# Interface edits in a minibinder against a cupin domain

The target was a cupin type-2 domain-containing protein from Chloroflexota.

Target sequence: MKKLKATIHKFSGHWPLKLRWENQRSRDYHASHVSSVSETWLIGKPEGAENFAMRYYKVGEEGFSRKEQHPYDHGILILHGQGLVHLGDSDHPISQGDVVYIPADMEHQLINTSQEPLGFLCIIPARREKNGAVVWADENIVFD

Starting binder: MEAIFRLVRRLVEEGRLSSHGILAALQRRVRRQVRKEGMDRRETAEFYAEVFRVYYELERERERRQ

Here is the predicted structure of the unmutated complex.
Amino acid sequence: MKKLKATIHKFSGHWPLKLRWENQRSRDYHASHVSSVSETWLIGKPEGAENFAMRYYKVGEEGFSRKEQHPYDHGILILHGQGLVHLGDSDHPISQGDVVYIPADMEHQLINTSQEPLGFLCIIPARREKNGAVVWADENIVFD
Amino acid sequence: MEAIFRLVRRLVEEGRLSSHGILAALQRRVRRQVRKEGMDRRETAEFYAEVFRVYYELERERERRQ
């Protein structure tokens, strides 16, 4: 039973482009320098979250997220930068302050369209049932 | 301008690169064009939307053939 304890992750960065938190759980996607994506998990299993997880993504210049489709929805808030979001069969410019709701099973991808990093919060379910077992969204992730 | 759309078609239809590789190449080429033409914010957003709309259409058609 780990959900009885509140957690505060103190901000230790600089708004709006250098967002960091103390003891943050982050990883970089290092296949090449072209995609330039990092992921920071702010709320998940260590916090005891039962319903939602919250992650910060940063996409560098010329970068893009993976094209994905999941059986759960996503809530996204653009914190800084400018981009293009692919949603099903249409594509939309997005920028700081925009909110994107992505329904379950909708194909999506985010493209950085400026020289500054594109940063956004992404909210997903913290866990789901798979084959009768509960699987956490951050299960088995290796952080840097 | 016509050159970038020919590039998109070539990269997708040839099938030699992964989707990741195609996107990486497109990002470099689009960024270069934006800089070359001195596009402002609105022009840049419209150009990206146009190029990537074509890319996604072509990828969707390729996926249907498989």

All structures were computed, and every effect on binding is a prediction drawn from them rather than a measurement.

Round 1. The L23→A, R41→K variant appeared in the models to bind far less strongly than its parent, the starting design. Binder L23, on helix 2, had packed against target F64, and R41, on helix 3, against target Q82. The variant could not be placed reliably and was dropped. Lysine kept the charge, whereas alanine removed most of a hydrophobic side chain, plausibly the greater loss.

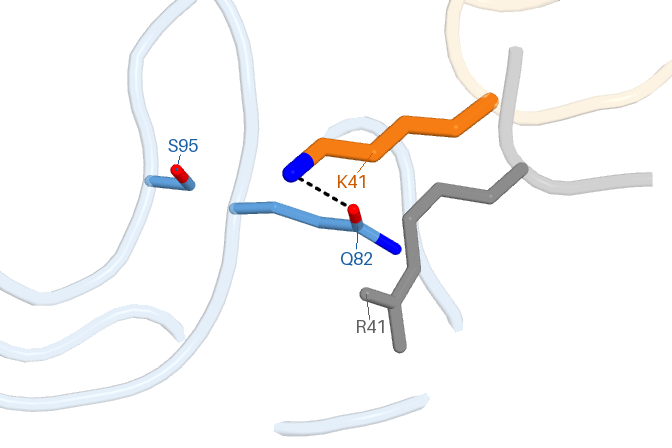
R41→K beside target Q82 and S95, with the old side chain gray, the new one orange and target residues blue. Each close-up shows one of several predicted models, with close polar atoms joined by dashes; a bond that most other predictions lack is treated as absent in the text.

Round 2. Judged against the parent, T44→I with F52→E conferred greatly diminished predicted binding. On helix 3, T44 had only grazed target T113, but F52 had rested on target L84 and I111. No dependable pose emerged, perhaps because a carboxylate is costly to bury against aliphatic side chains.

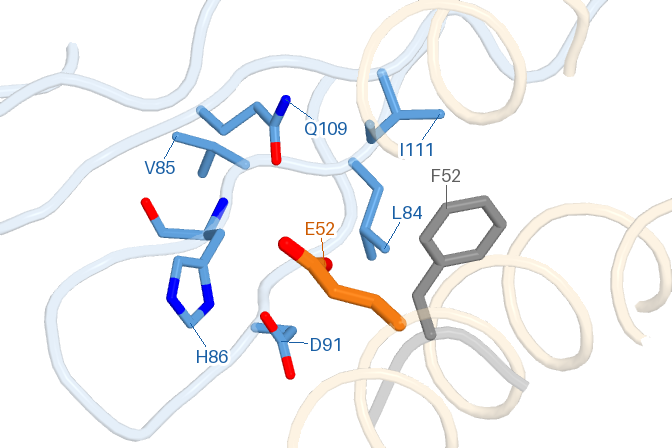
F52→E, overlaid on the parent's pose, near target L84, H86 and I111.

Round 3. L23→K with Q27→L yielded a binder predicted to grip much less firmly. Q27, on helix 2, had packed against target E62 and F64 and hydrogen-bonded to the backbone of target G63 and N112. A leucine side chain cannot form such bonds, and lysine brought charge toward the target's F64 ring. Either could account for the unresolved binding mode.

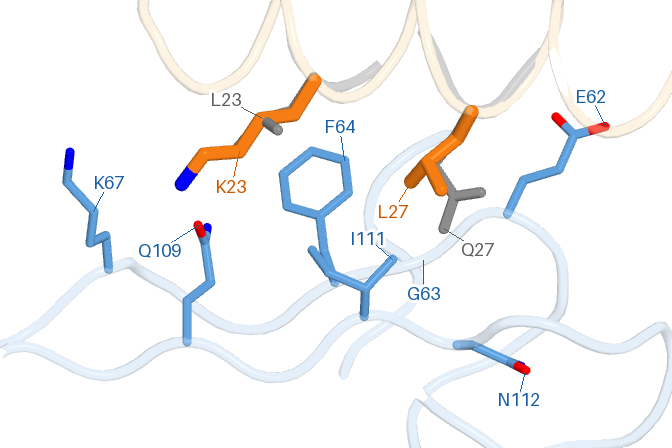
Q27→L and L23→K, overlaid on the parent's pose, near target G63, F64 and N112.

Round 4. R41→I with F52→S: predicted binding deteriorated sharply. Isoleucine offered no polar group to target Q82, and serine was probably too small and polar to cover target L84 and I111 as F52 had. With no credible complex to inspect, the effects could not be separated.

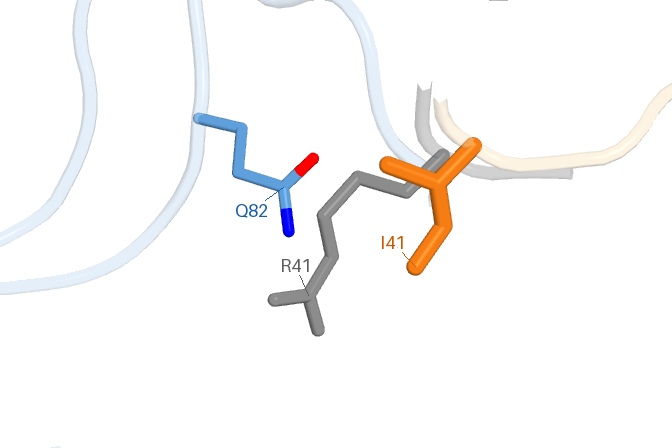
R41→I, overlaid on the parent's pose, beside target Q82.

Round 5. With L23→I and Y48→L, the binder was expected to bind far less tightly. Y48, on helix 3, had lain against target I111 and T113, and L23 against target F64. Both replacements were hydrophobic, yet the variant found no convincing placement. Shape may have mattered, since leucine lacks tyrosine's broad ring and isoleucine branches close to the backbone.

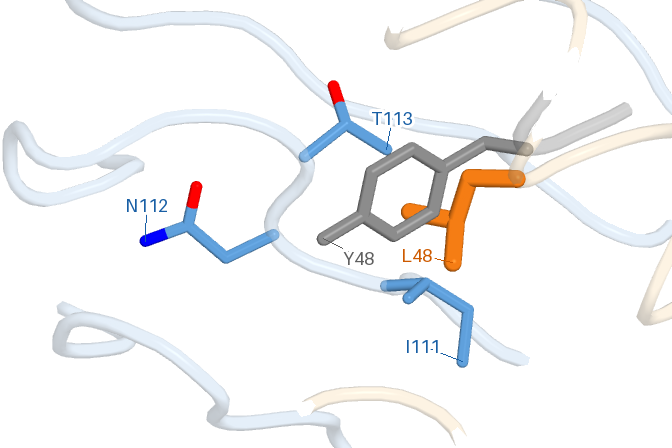
Y48→L, overlaid on the parent's pose, near target I111, N112 and T113.

Round 6. With A24→Y and R41→M, the binder likely ranked far below the parent, and its pose was uncertain. A24, on helix 2, had sat against target F64, where a large ring may not have fitted. Methionine kept a long side chain at position 41 but gave up the polar tip near target Q82.

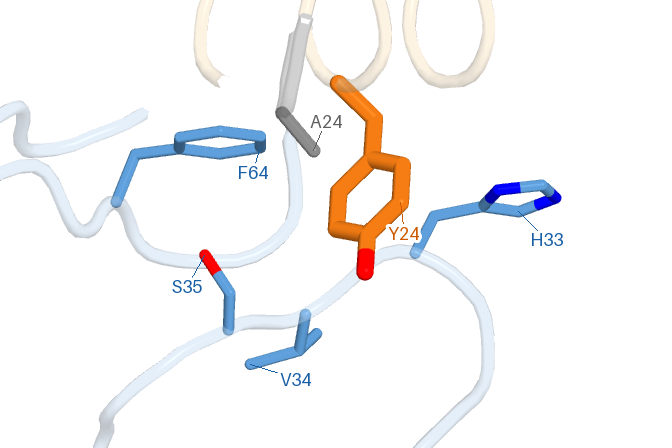
A24→Y near target H33, V34 and F64.

Round 7. The R31→E, F52→H variant seemed, by prediction, to bind much less strongly. R31, on helix 2, had packed against target E62 and S114 and hydrogen-bonded to the backbone of target T113. Glutamate risked repulsion from E62, while histidine offered target L84 and I111 a smaller, more polar ring. No trustworthy pose was available to test either idea.

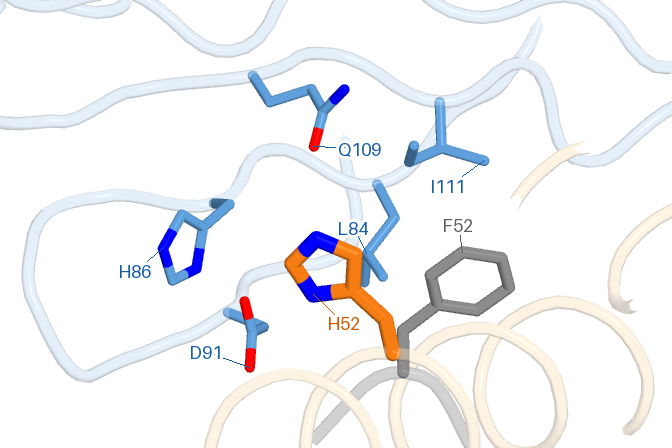
F52→H, overlaid on the parent's pose, near target L84, H86 and I111.

Round 8. Relative to the parent, R53→E with Y56→D greatly reduced predicted binding and left the placement unsettled. On helix 3, R53 had only brushed target D91, whereas Y56 had packed against target H86 and D91 and hydrogen-bonded to target Q109. The edits removed that ring and put two acids near D91, presumably an unfavorable combination.

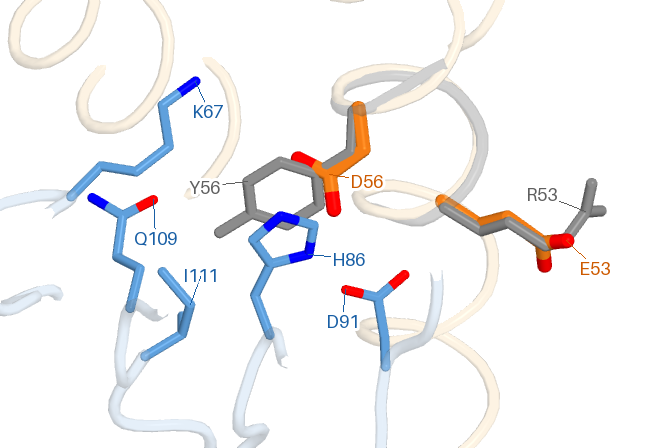
Y56→D and R53→E, overlaid on the parent's pose, near target H86, D91 and Q109.

Round 9. L23→K with R31→K gave a binder with a far weaker predicted grip and no well-defined pose. Lysine again replaced the leucine facing target F64. At position 31 it preserved the charge but lacked arginine's flat guanidinium group, which may have suited the target's T113 backbone.

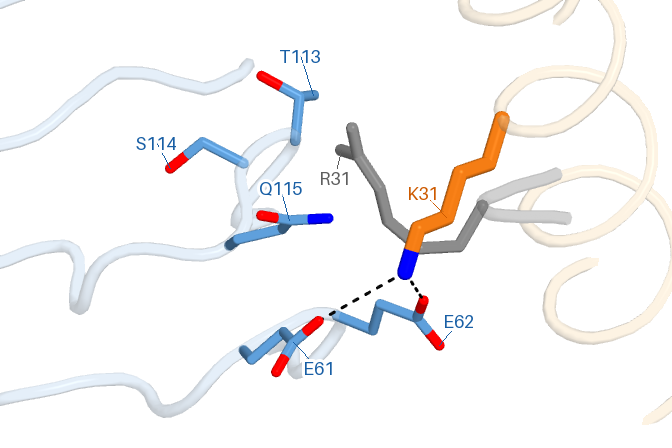
R31→K near target E62, T113 and S114.

Round 10. H20→F with R28→K: computed binding fell steeply. On helix 2, H20 had packed against target F64, and R28 had lightly touched target V34 and E62. Another aromatic ring beside F64 and a conserved charge might both have seemed tolerable, but the variant was not docked with any certainty. The parent's contacts did not explain this.

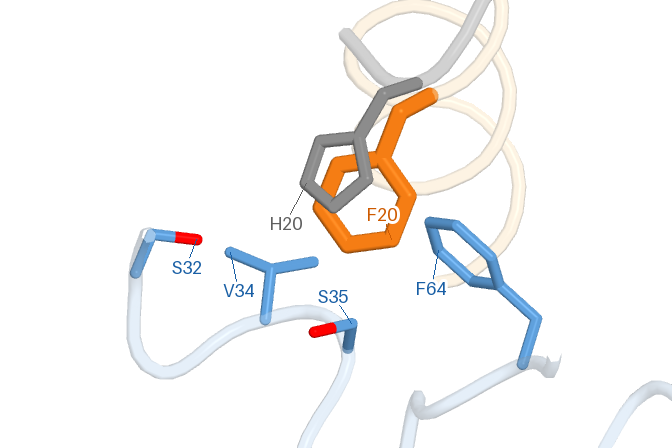
H20→F, overlaid on the parent's pose, near target S32, V34 and F64.

Round 11. With R28→E and F52→G, much looser binding was expected. Glycine removed the side chain covering target L84 and I111 and tends to destabilize helices, while glutamate introduced a like charge near target E62. No reliable complex was obtained, and the starting design remained the parent.

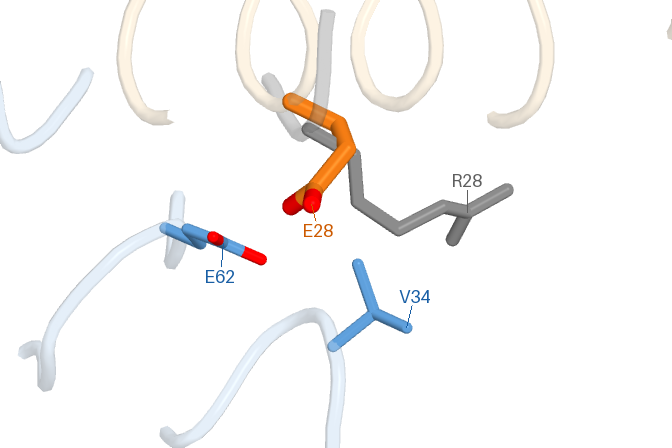
R28→E, overlaid on the parent's pose, near target V34 and E62.

Round 12. With L23→M and R41→Q, the binder likely ranked above the parent. M23 kept the contact with target F64 and also reached target I111. Q41 still packed against target Q82 and added a hydrogen bond to it. A flexible, unbranched hydrophobe and a neutral amide may have fitted where earlier replacements had not, although neither edit was tested alone. Both were carried forward in the new parent.

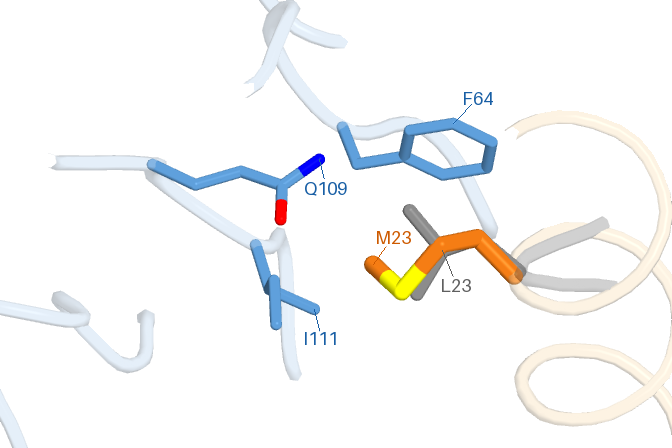
L23→M near target F64, Q109 and I111.

Round 13. The F52→L, R53→A variant appeared in the models to bind far less strongly than this parent. L52 still met target I111 but no longer packed against target L84, and binder Y48 lost its contact with I111. A53, like the arginine, only skimmed target D91. The losses suggested that hydrophobicity without the ring's reach was insufficient at position 52. The edits were dropped.

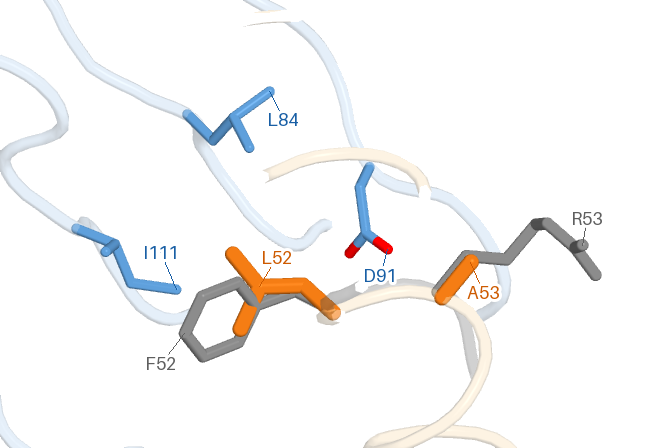
F52→L and R53→A near target L84, D91 and I111.

Round 14. Against the same parent, M1→N with E37→Q conferred markedly poorer predicted binding. Neither position, in the terminal loop and helix 2 respectively, touched the target consistently before or after. Nevertheless, binder R31 lost its hydrogen bond to target T113 and its packing against target S114, while binder Y56 gained contact with target K67. How the edits caused this shift was unclear, and they were not kept.

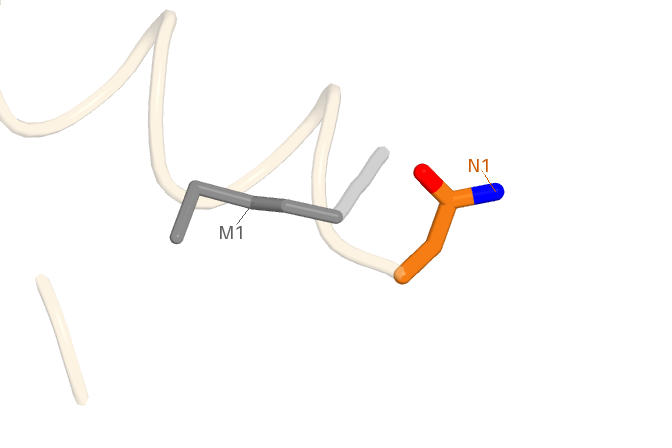
M1→N, with the parent overlaid on the variant's pose and no target residue close enough to draw.

Round 15. H20→D with R53→S yielded a binder predicted to grip more firmly than the parent. D20 still packed against target F64, S53 remained marginal to target D91, and binder Q27 ceased to pack against F64. These contacts did not account for the gain, though aspartate can stabilize the start of a helix. Both edits joined the parent.

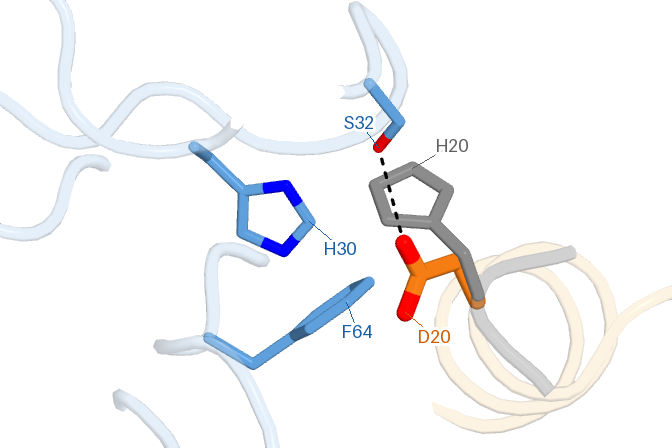
H20→D near target H30, S32 and F64.

Round 16. A24→R with T44→A: predicted binding worsened greatly. A24 had nestled against target V34 and F64, which R24 scarcely reached, and A44 lost threonine's slight contact with target T113. Binder R28 gained packing and a salt bridge with target E62, but binder R31 lost its bond to the T113 backbone. As with tyrosine, bulk at position 24 may have prevented close seating. The edits were discarded.

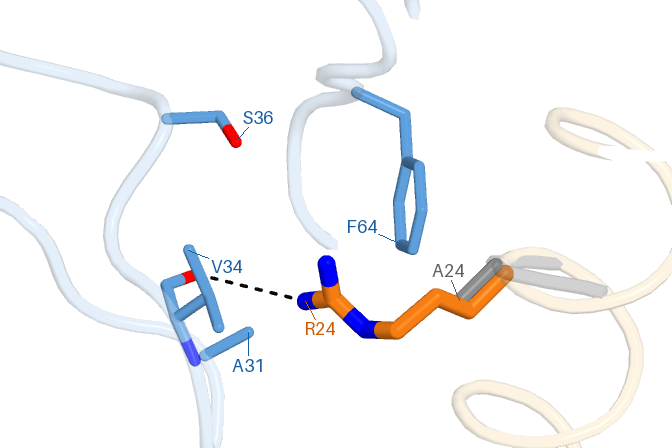
A24→R near target V34, S36 and F64.

The best design came from round 15 and carried H20→D, L23→M, R41→Q and R53→S. It was predicted to bind far better than the start, with a confidently modelled interface.

Final binder: MEAIFRLVRRLVEEGRLSSDGIMAALQRRVRRQVRKEGMDQRETAEFYAEVFSVYYELERERERRQ

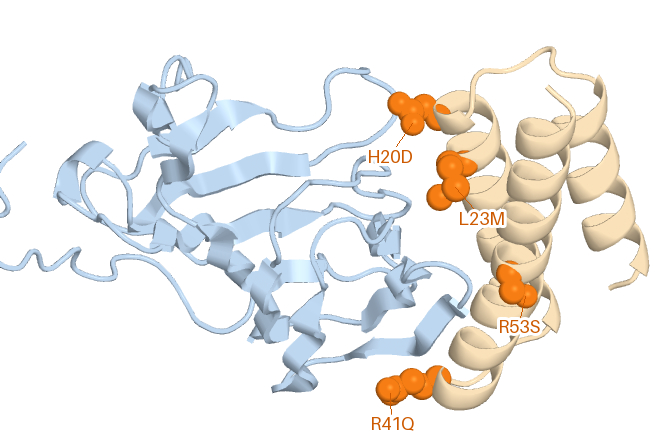
The final complex, with the target pale blue, the binder pale orange and side chains differing from the start as orange spheres.

The predictions favored a binder that covered the target's F64, I111 and L84 with well-fitted side chains, although paired edits left each position's contribution uncertain. On helix 2, this meant flexible methionine at 23 reaching target F64 and I111, small alanine at 24 against target V34 and F64, and aspartate at 20. Q27 and R31 supplied hydrogen bonds to the target backbone at G63, N112 and T113.

On helix 3, the predictions favored aromatic rings at 48, 52 and 56 across target T113, I111, L84 and H86, with Y56 also bonding to target Q109. Neutral glutamine suited position 41 beside target Q82, and serine sufficed at 53. Binder A45 against target P93, R60 against target D89 and the salt bridge from E63 to target K67 completed the interface but were never varied.

The predictions disfavored variants that replaced those rings, enlarged residue 24, put a small, branched or charged residue at 23, or disrupted the backbone hydrogen bonds. Even edits away from the interface could not be assumed harmless.